Engineer: The target is a response regulatory domain-containing protein: MSAPLALTVEDSTDQSALLRLLLEREGFEVFATADAESAIAAFAEISPSLAIIDLRLPGLTGEECSQRLRERFPDCFIVISSVLDPADYPEADAALPKPVTSAAMHELVVGLAA

The starting binder is a nanobody, numbered sequentially along its chain: EVQLVESGGGVVQPGGSLRLSCAASGFTLIYFRMSWVRQAPGKGPEWVSSINSDGSRTMYADSVKGRFTISRDNSKNTLYLQMNSLRPEDTALYYCAKDHRSKPRYERSSQGTLVTVSS

In silico complex, binder last:
């Protein structure tokens, strides 16, 4: 309960496991989903302070997911994480391009405390 | 520990120009959408401009559009605001912040840099 909650939306099992590991090392509890529909369905049950969203998802896109998240959780910090060039990312609070490293995750989390 | 340090403010006459800088220490700007915010004496904070993480998208308040240019140099961990055609109503304390979509929530975490536009 006291740990901040991170929502991850990532259809790759390996990438999802990596995100969980890195976020847990930074002190986050993680709610991991493989698609936007599952994330949205959980909105009634979770209150994330951070969301890391892949752009390429089955079904609803990462862009659609981030829009729904922003409307539902205005204080949640929305991060796009994709293999695409950040210039092609939809509007978000931060970008965490793949490949995600422990150093990059740490730097992001440190910056959230600002 | 995270710090943002603004510089480049000063006293200028109307029509003048200033370039503000915001240097981050203790965290890396490259991941974050950033903004410039200003606060005139006795008034609440006013959003001025925003720039996304890689600098490819910028946004401006109507009151400054065409006169101010936001930019960033991620290799120097620094954000800039070029202010041209300055007016007395631009007089304010200017500071940078992480741009979170909730504009009323622009909390100042730095001292800012004072811009005074007067004859």
């Amino acid at each position: 309960m006291s740990a901040p909650l991170a929502l991850t939306v990532e259809d790759s099992t390996d990438q999802s496991a990596l995100l969980r590991l890195l976020l847990e090392r930074e002190g986050f509890e993680v709610f991991a989903t493989a698609d936007a529909e599952s994330a949205i369905a959980a909105f009634a049950e979770i209150s994330p302070s951070l969301a890391i969203i892949d752009l390429r998802l089955p079904g609803l896109t990462g862009e659609e997911c981030s829009q729904r998240l922003r409307e539902r959780f205005p204080d949640c910090f929305i991060v796009i994480s994709s293999v695409l060039d950040p210039a092609d990312y939809p509007e978000a609070d931060a970008a965490l391009p793949k490949p995600v490293t422990s150093a990059a995750m740490h730097e992001l989390v440190v910056g959230l405390a600002a | 520990e995270v710090q943002l340090v603004e510089s480049g403010g000063g006293v200028v006459q109307p029509g003048g120009s200033l370039r503000l800088s915001c240097a981050a220490s203790g965290f890396t700007l490259i991941y974050f959408r950033m903004s410039w915010v200003r606060q005139a004496p006795g008034k609440g904070p006013e959003w001025v401009s925003s720039i996304n993480s890689d600098g490819s998208r910028t946004m401006y308040a109507d009151s400054v559009k065409g006169r101010f240019t936001i930019s960033r140099d991620n290799s120097k961990n620094t954000l800039y605001l070029q202010m041209n055609s300055l007016r007395p109503e631009d007089t304010a304390l200017y500071y940078c912040a992480k741009d979170h979509r909730s504009k009323p929530r622009y909390e100042r975490s730095s001292q800012g840099t004072l811009v005074t536009v007067s004859s």

How does it sit?

Analyst: All structures and effects here are computed, not measured, and come from comparing predicted interfaces. Binder Tyr31 and Arg33 form backbone hydrogen bonds with target Ala95 and Asp93. Binder Phe27 and Phe32 lie against the helix carrying target Gly111, while binder residues 54, 56 and 57 meet the target loop around Ala87.

Engineer: What do the binder mutations D54A and D99N do?

Analyst: Asp54 touches target Pro86 and hydrogen-bonds to Ala87, near Asp85; binder Asp99 grazes target Asp93. The pair is predicted to improve binding and becomes the reference. Ala54 keeps the packing, and binder Ser56 gains a hydrogen bond to target Ala87. Relieving repulsion from Asp85 may explain it, though neither mutation is isolated.

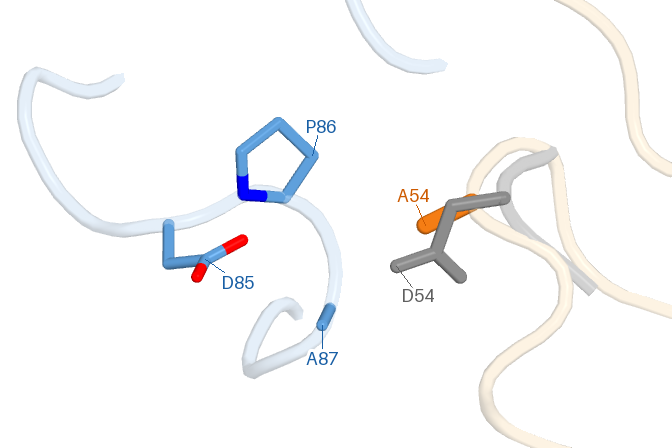
D54A beside target Asp85, Pro86 and Ala87, with the old side chain gray, the new orange and target residues blue. Each close-up shows one of several predicted models, with close polar atoms joined by dashes; the text counts only contacts that most of the models share.

Engineer: And F32L with H100Q?

Analyst: Phe32 nestles among target Phe77, Ala94, Leu108 and Gly111; binder His100 now only brushes target Asp93. Predicted binding is essentially unchanged, so the reference stays. Leu32 retains target Phe77 and Gly111, perhaps enough hydrophobic contact to get by.

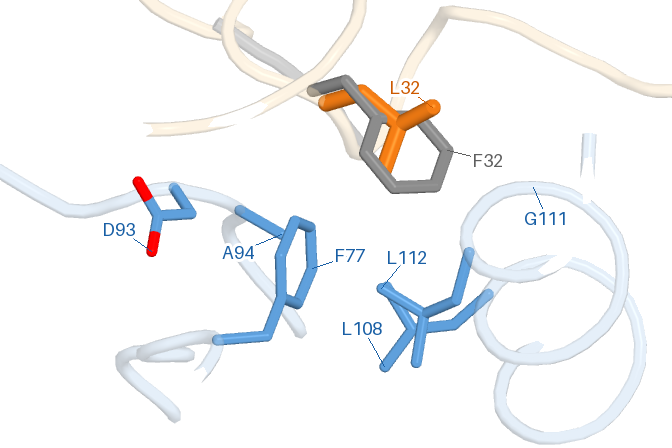
F32L among target Phe77, Ala94, Leu108 and Gly111.

Engineer: What about F27S, Y31K, F32N and K103D?

Analyst: Phe27 rests on target Gly111 and Ala114. Binder Tyr31 lies against target Leu96 and Ala104 and hydrogen-bonds to Glu107. Binder Phe32 fills its hydrophobic patch, and Lys103 skims target Pro74. The calculation strongly disfavors this variant and finds no reliable placement, plausibly because polar groups replace the aromatic packing.

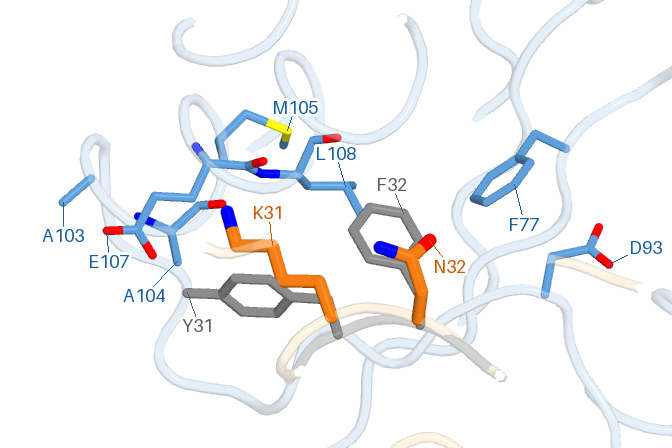
Y31K and F32N laid onto the reference pose, near target Phe77, Glu107 and Leu108.

Engineer: How do I30E, R57K, H100Q and R105E fare?

Analyst: Arg57 hydrogen-bonds to the backbone of target Tyr89; binder His100 has marginal contact, and Ile30 and Arg105 nothing steady. The set is predicted to be harmless, but is not kept. Lys57 loses that bond, and binder Thr28 replaces Tyr31 in bonding to target Glu107. These mutations seem peripheral.

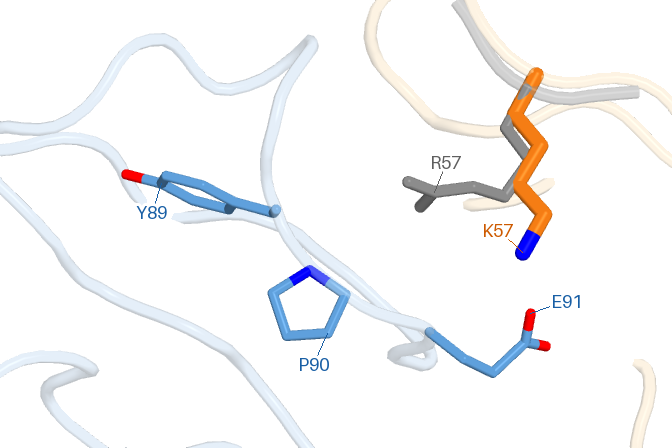
R57K near target Tyr89, Pro90 and Glu91.

Engineer: Suppose we take F32L, A54D, K103R and R105D.

Analyst: Phe32 occupies its patch, Ala54 meets target Pro86 and Ala87, and binder Lys103 and Arg105 contribute little contact. Predicted binding is reduced. Leu32 loses target Ala94 and Leu108, and binder Asp54 again approaches target Asp85. Since F32L was tolerated earlier, charge repulsion is the likelier cause.

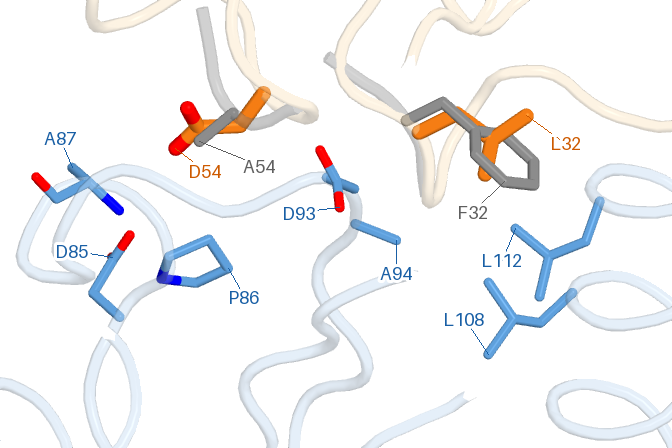
F32L and A54D with target Asp85, Pro86, Ala94 and Leu108.

Engineer: What of F27L and S56W?

Analyst: Phe27 covers target Gly111 and Ala114; binder Ser56 bonds to the backbone of target Ala87. The pair is predicted to impair binding severely, leaving no dependable pose. Tryptophan may crowd the loop, or leucine may replace the ring poorly.

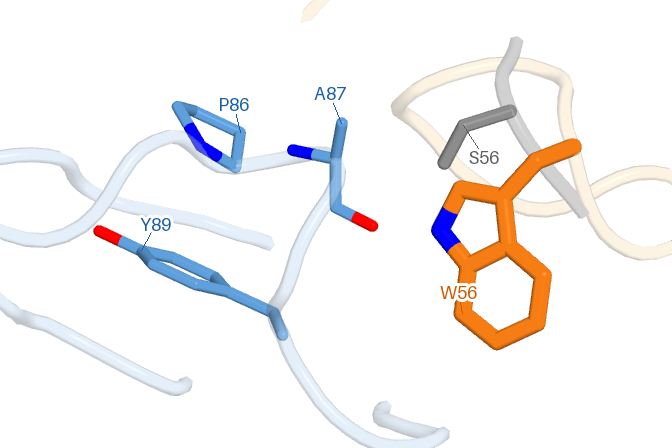
S56W beside target Pro86, Ala87 and Tyr89.

Engineer: And F27R, Y31D, S56G and K103Q?

Analyst: Phe27 and Tyr31 lean on the target helix, Ser56 holds the loop, and Lys103 scarcely makes contact. Predicted binding is sharply reduced, with the placement uncertain. Lost aromatic packing could contribute, as could an aspartate near target Glu107.

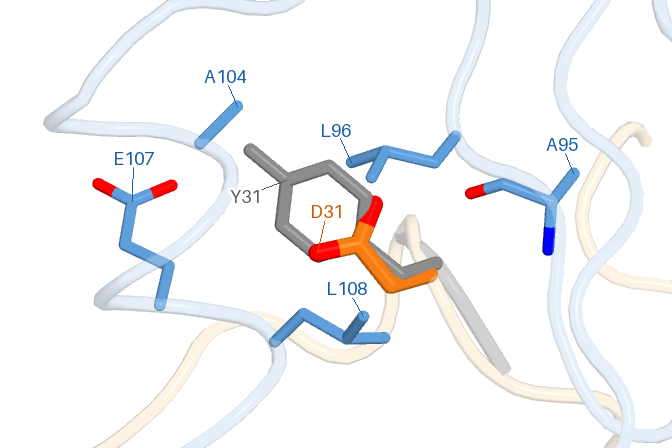
Y31D laid onto the reference pose, near target Leu96, Ala104 and Glu107.

Engineer: What happens with F27E, Y31V, N52G and R57K?

Analyst: Both rings contact the helix, Asn52 grazes target Ala87, and binder Arg57 bonds to target Tyr89. This is computed to be unfavorable. The pose shifts: Glu27 has no steady partner, and Val31 keeps its backbone bond but loses the helix. Binder Arg33 also loses its salt bridge to target Glu91. The rings probably help set the orientation.

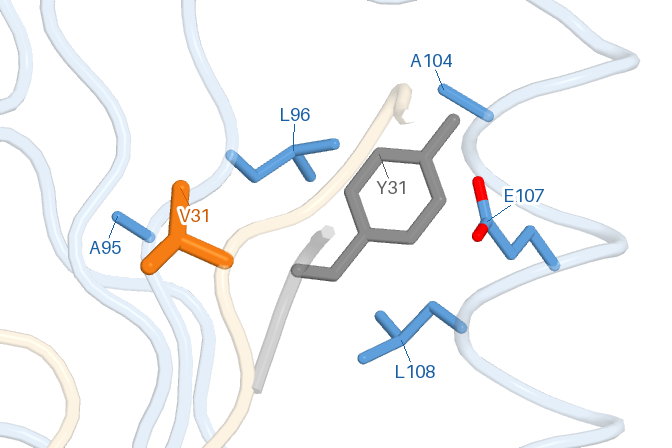
Y31V with target Ala95, Leu96, Ala104 and Glu107.

Engineer: How about Y31L, A54M, S56A and H100W?

Analyst: Tyr31 spans target Leu96 and Glu107, binder Ala54 and Ser56 meet target Ala87, and binder His100 brushes target Asp93. The combination is predicted to be very harmful. No trustworthy pose emerges, so missing hydroxyls and added bulk are only possible causes.

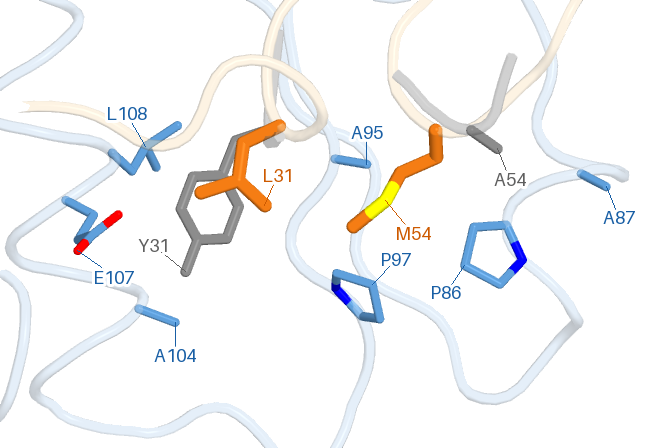
Y31L and A54M near target Pro86, Ala87, Ala104 and Glu107.

Engineer: And F27Y, Y31R, A54I and S56T?

Analyst: Phe27 and Tyr31 sit on the helix, Ala54 and Ser56 on the loop. The calculation heavily disfavors the variant and cannot place it with confidence. Branched side chains may fit the loop badly, and arginine may not reproduce tyrosine's packing.

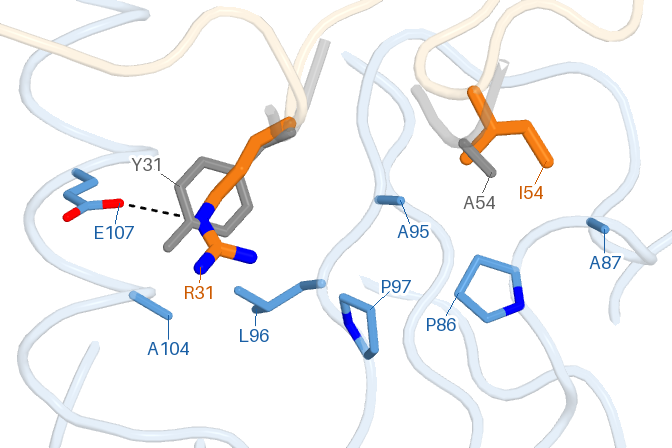
Y31R and A54I near target Pro86, Ala87, Leu96 and Glu107.

Engineer: What do R33L and S56P do?

Analyst: Arg33 forms salt bridges with target Glu91 and Asp93, and binder Ser56 bonds to target Ala87. Predicted binding is greatly reduced. Both replacements still pack, and Leu33 keeps the backbone pairing, but the salt bridges and serine's hydrogen bond disappear. Packing alone apparently cannot satisfy this acidic loop.

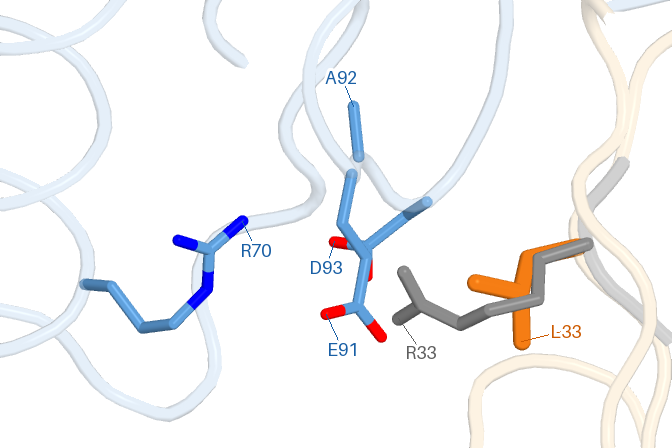
R33L facing target Glu91, Ala92 and Asp93.

Engineer: Consider F27D, F32S, S53R and K103F.

Analyst: Both phenylalanines contact target Gly111, while binder Ser53 and Lys103 just reach target Ala95 and Pro74, respectively. This is computed to be highly unfavorable, with no reliable pose. Stripping hydrophobic cover from the helix is a plausible reason.

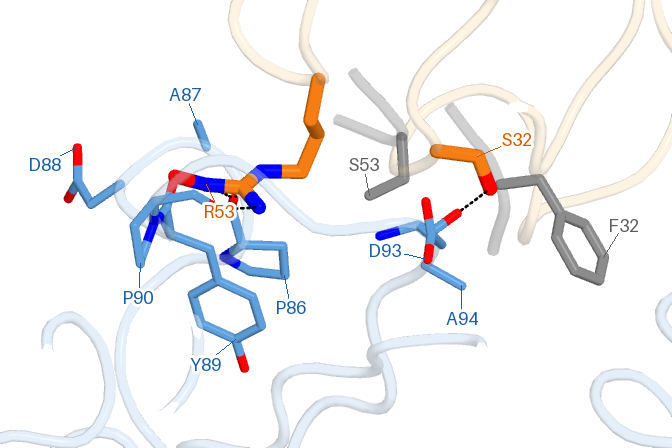
F32S and S53R with target Ala87, Tyr89, Asp93 and Ala94.

Engineer: What about F27Y, Y31K, K98L and K103V?

Analyst: Alongside the rings on the helix, Lys98 hydrogen-bonds to the backbone of target Gly111 and Ala114; binder Lys103 is marginal. The set is predicted to impair binding badly, and the pose is uncertain. Leucine cannot donate lysine's hydrogen bonds, though losing Tyr31 could matter as much.

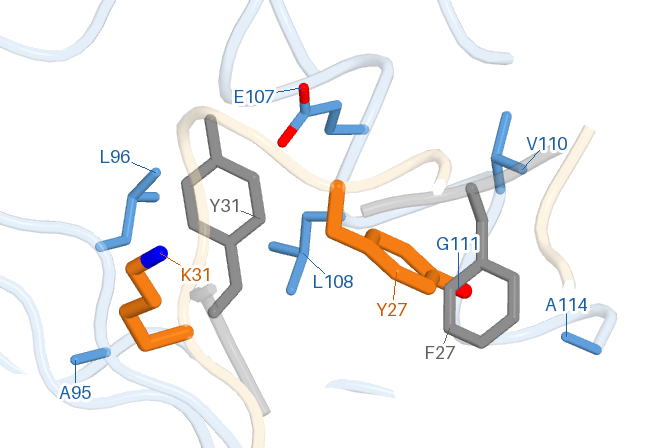
Y31K and F27Y near target Leu96, Glu107, Gly111 and Ala114.

Engineer: And R57K with R101E?

Analyst: Arg57 bonds to target Tyr89, while binder Arg101 has no stable contact in the reference. The pair is favored by the calculation and carried forward. Lys57 keeps the bond, and Glu101 remains unengaged, so the contacts do not explain the gain.

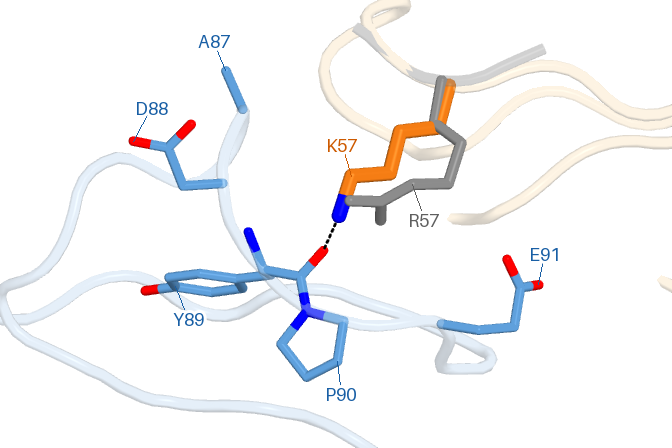
R57K beside target Asp88, Tyr89 and Pro90.

Engineer: How do L29I and F32L compare?

Analyst: Leu29 has no steady partner, and Phe32 fills its usual patch. Predicted binding is about the same, and the reference stands. Leu32 keeps only target Gly111, again suggesting that a smaller hydrophobic residue is tolerable.

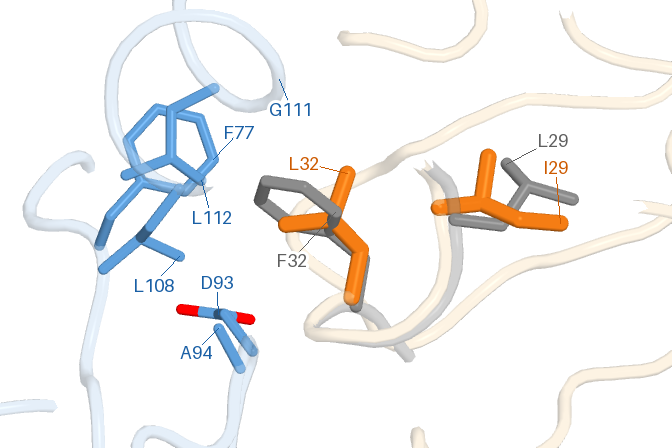
F32L and L29I with target Phe77, Leu108 and Gly111.

Engineer: What of T28N, L29I, N99D and E101L?

Analyst: Thr28 touches target Glu107; the others lack lasting contacts. These mutations are predicted to be helpful and enter the reference. Leu101 settles against target Arg70, Glu91 and Ala92, with a backbone hydrogen bond to Asp93. Binder His100 engages target Cys76 and Phe77, although binder Arg33 loses its salt bridge to target Asp93. Leucine packing along the nonpolar stems of charged side chains may help, but its share is not isolated.

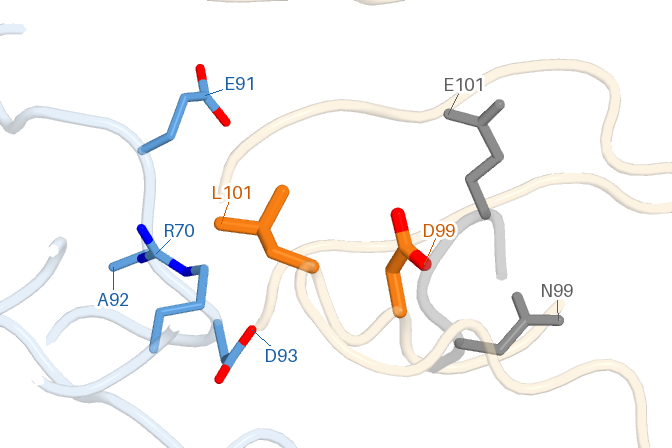
E101L and N99D, with the old binder laid onto the new pose, near target Arg70, Glu91 and Asp93.

Engineer: And H100L with L101K?

Analyst: His100 now contacts target Asp75, Phe77 and Asp93 and bonds to Cys76's backbone; binder Leu101 sits against target Arg70, Glu91 and Ala92. Predicted binding is much reduced. Leu100 loses the hydrogen bond, and Lys101 packs only against target Arg70, where like charges may repel.

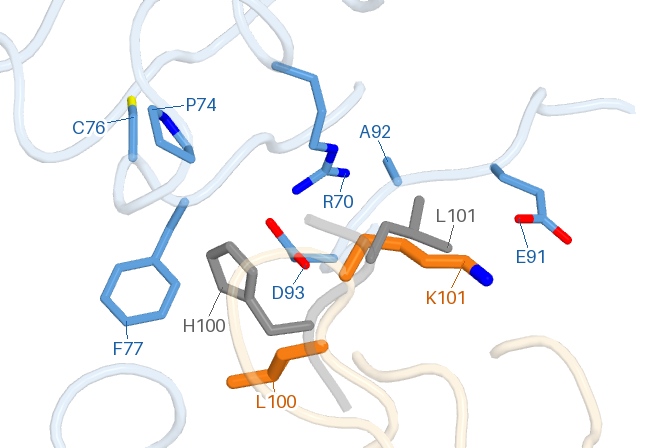
L101K and H100L among target Arg70, Cys76, Phe77 and Glu91.

Engineer: What about F32W and S56F?

Analyst: Phe32 lies between target Phe77 and Leu108, and binder Ser56 bonds to target Ala87. The pair is strongly disfavored by the calculation. Trp32 additionally reaches target Asp93 and Leu112, but binder Phe56 lacks serine's bond, and Lys98 loses its bond to target Ala114. Extra bulk may disturb the polar fit.

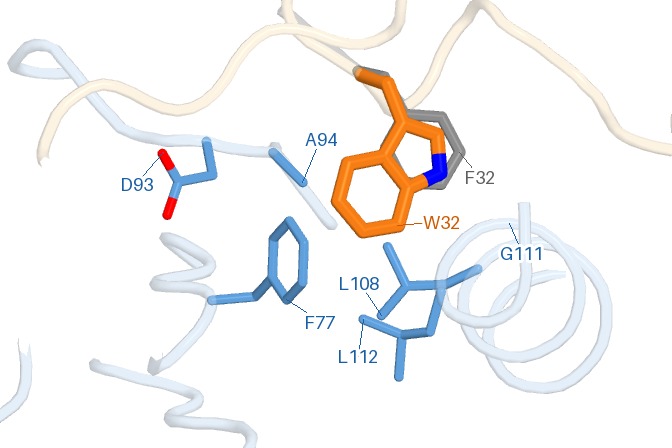
F32W among target Phe77, Asp93, Leu108 and Leu112.

Engineer: Which design comes out best?

Analyst: The reference carrying T28N, L29I, D54A, R57K and R101L relative to the start, with greatly improved predicted binding and a confident modelled interface: EVQLVESGGGVVQPGGSLRLSCAASGFNIIYFRMSWVRQAPGKGPEWVSSINSAGSKTMYADSVKGRFTISRDNSKNTLYLQMNSLRPEDTALYYCAKDHLSKPRYERSSQGTLVTVSS

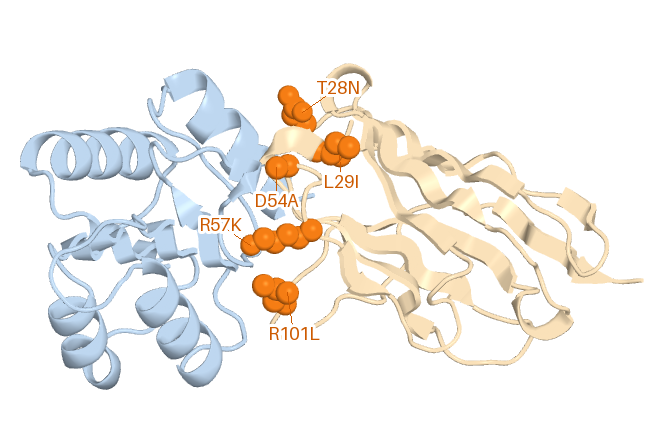
The final complex, with the target pale blue, the binder pale orange and side chains differing from the start as orange spheres.

Engineer: So what does this target want?

Analyst: The predictions favor binder Phe27, Tyr31 and Phe32 against the target helix, with leucine tolerated at 32 and Lys98 bonding to the backbone at the helix's end. They favor Arg33 facing the acidic loop, a small uncharged residue at 54, serine at 56, and lysine or arginine at 57. Binder His100 supplies a hydrogen bond to the target backbone, and Leu101 adds nonpolar packing. Because mutations come in groups, individual roles remain inferences. The calculations argue against replacing Tyr31, making 27 or 32 strongly polar, adding bulk at 54 or 56, and placing like charges beside target Asp85 or Arg70.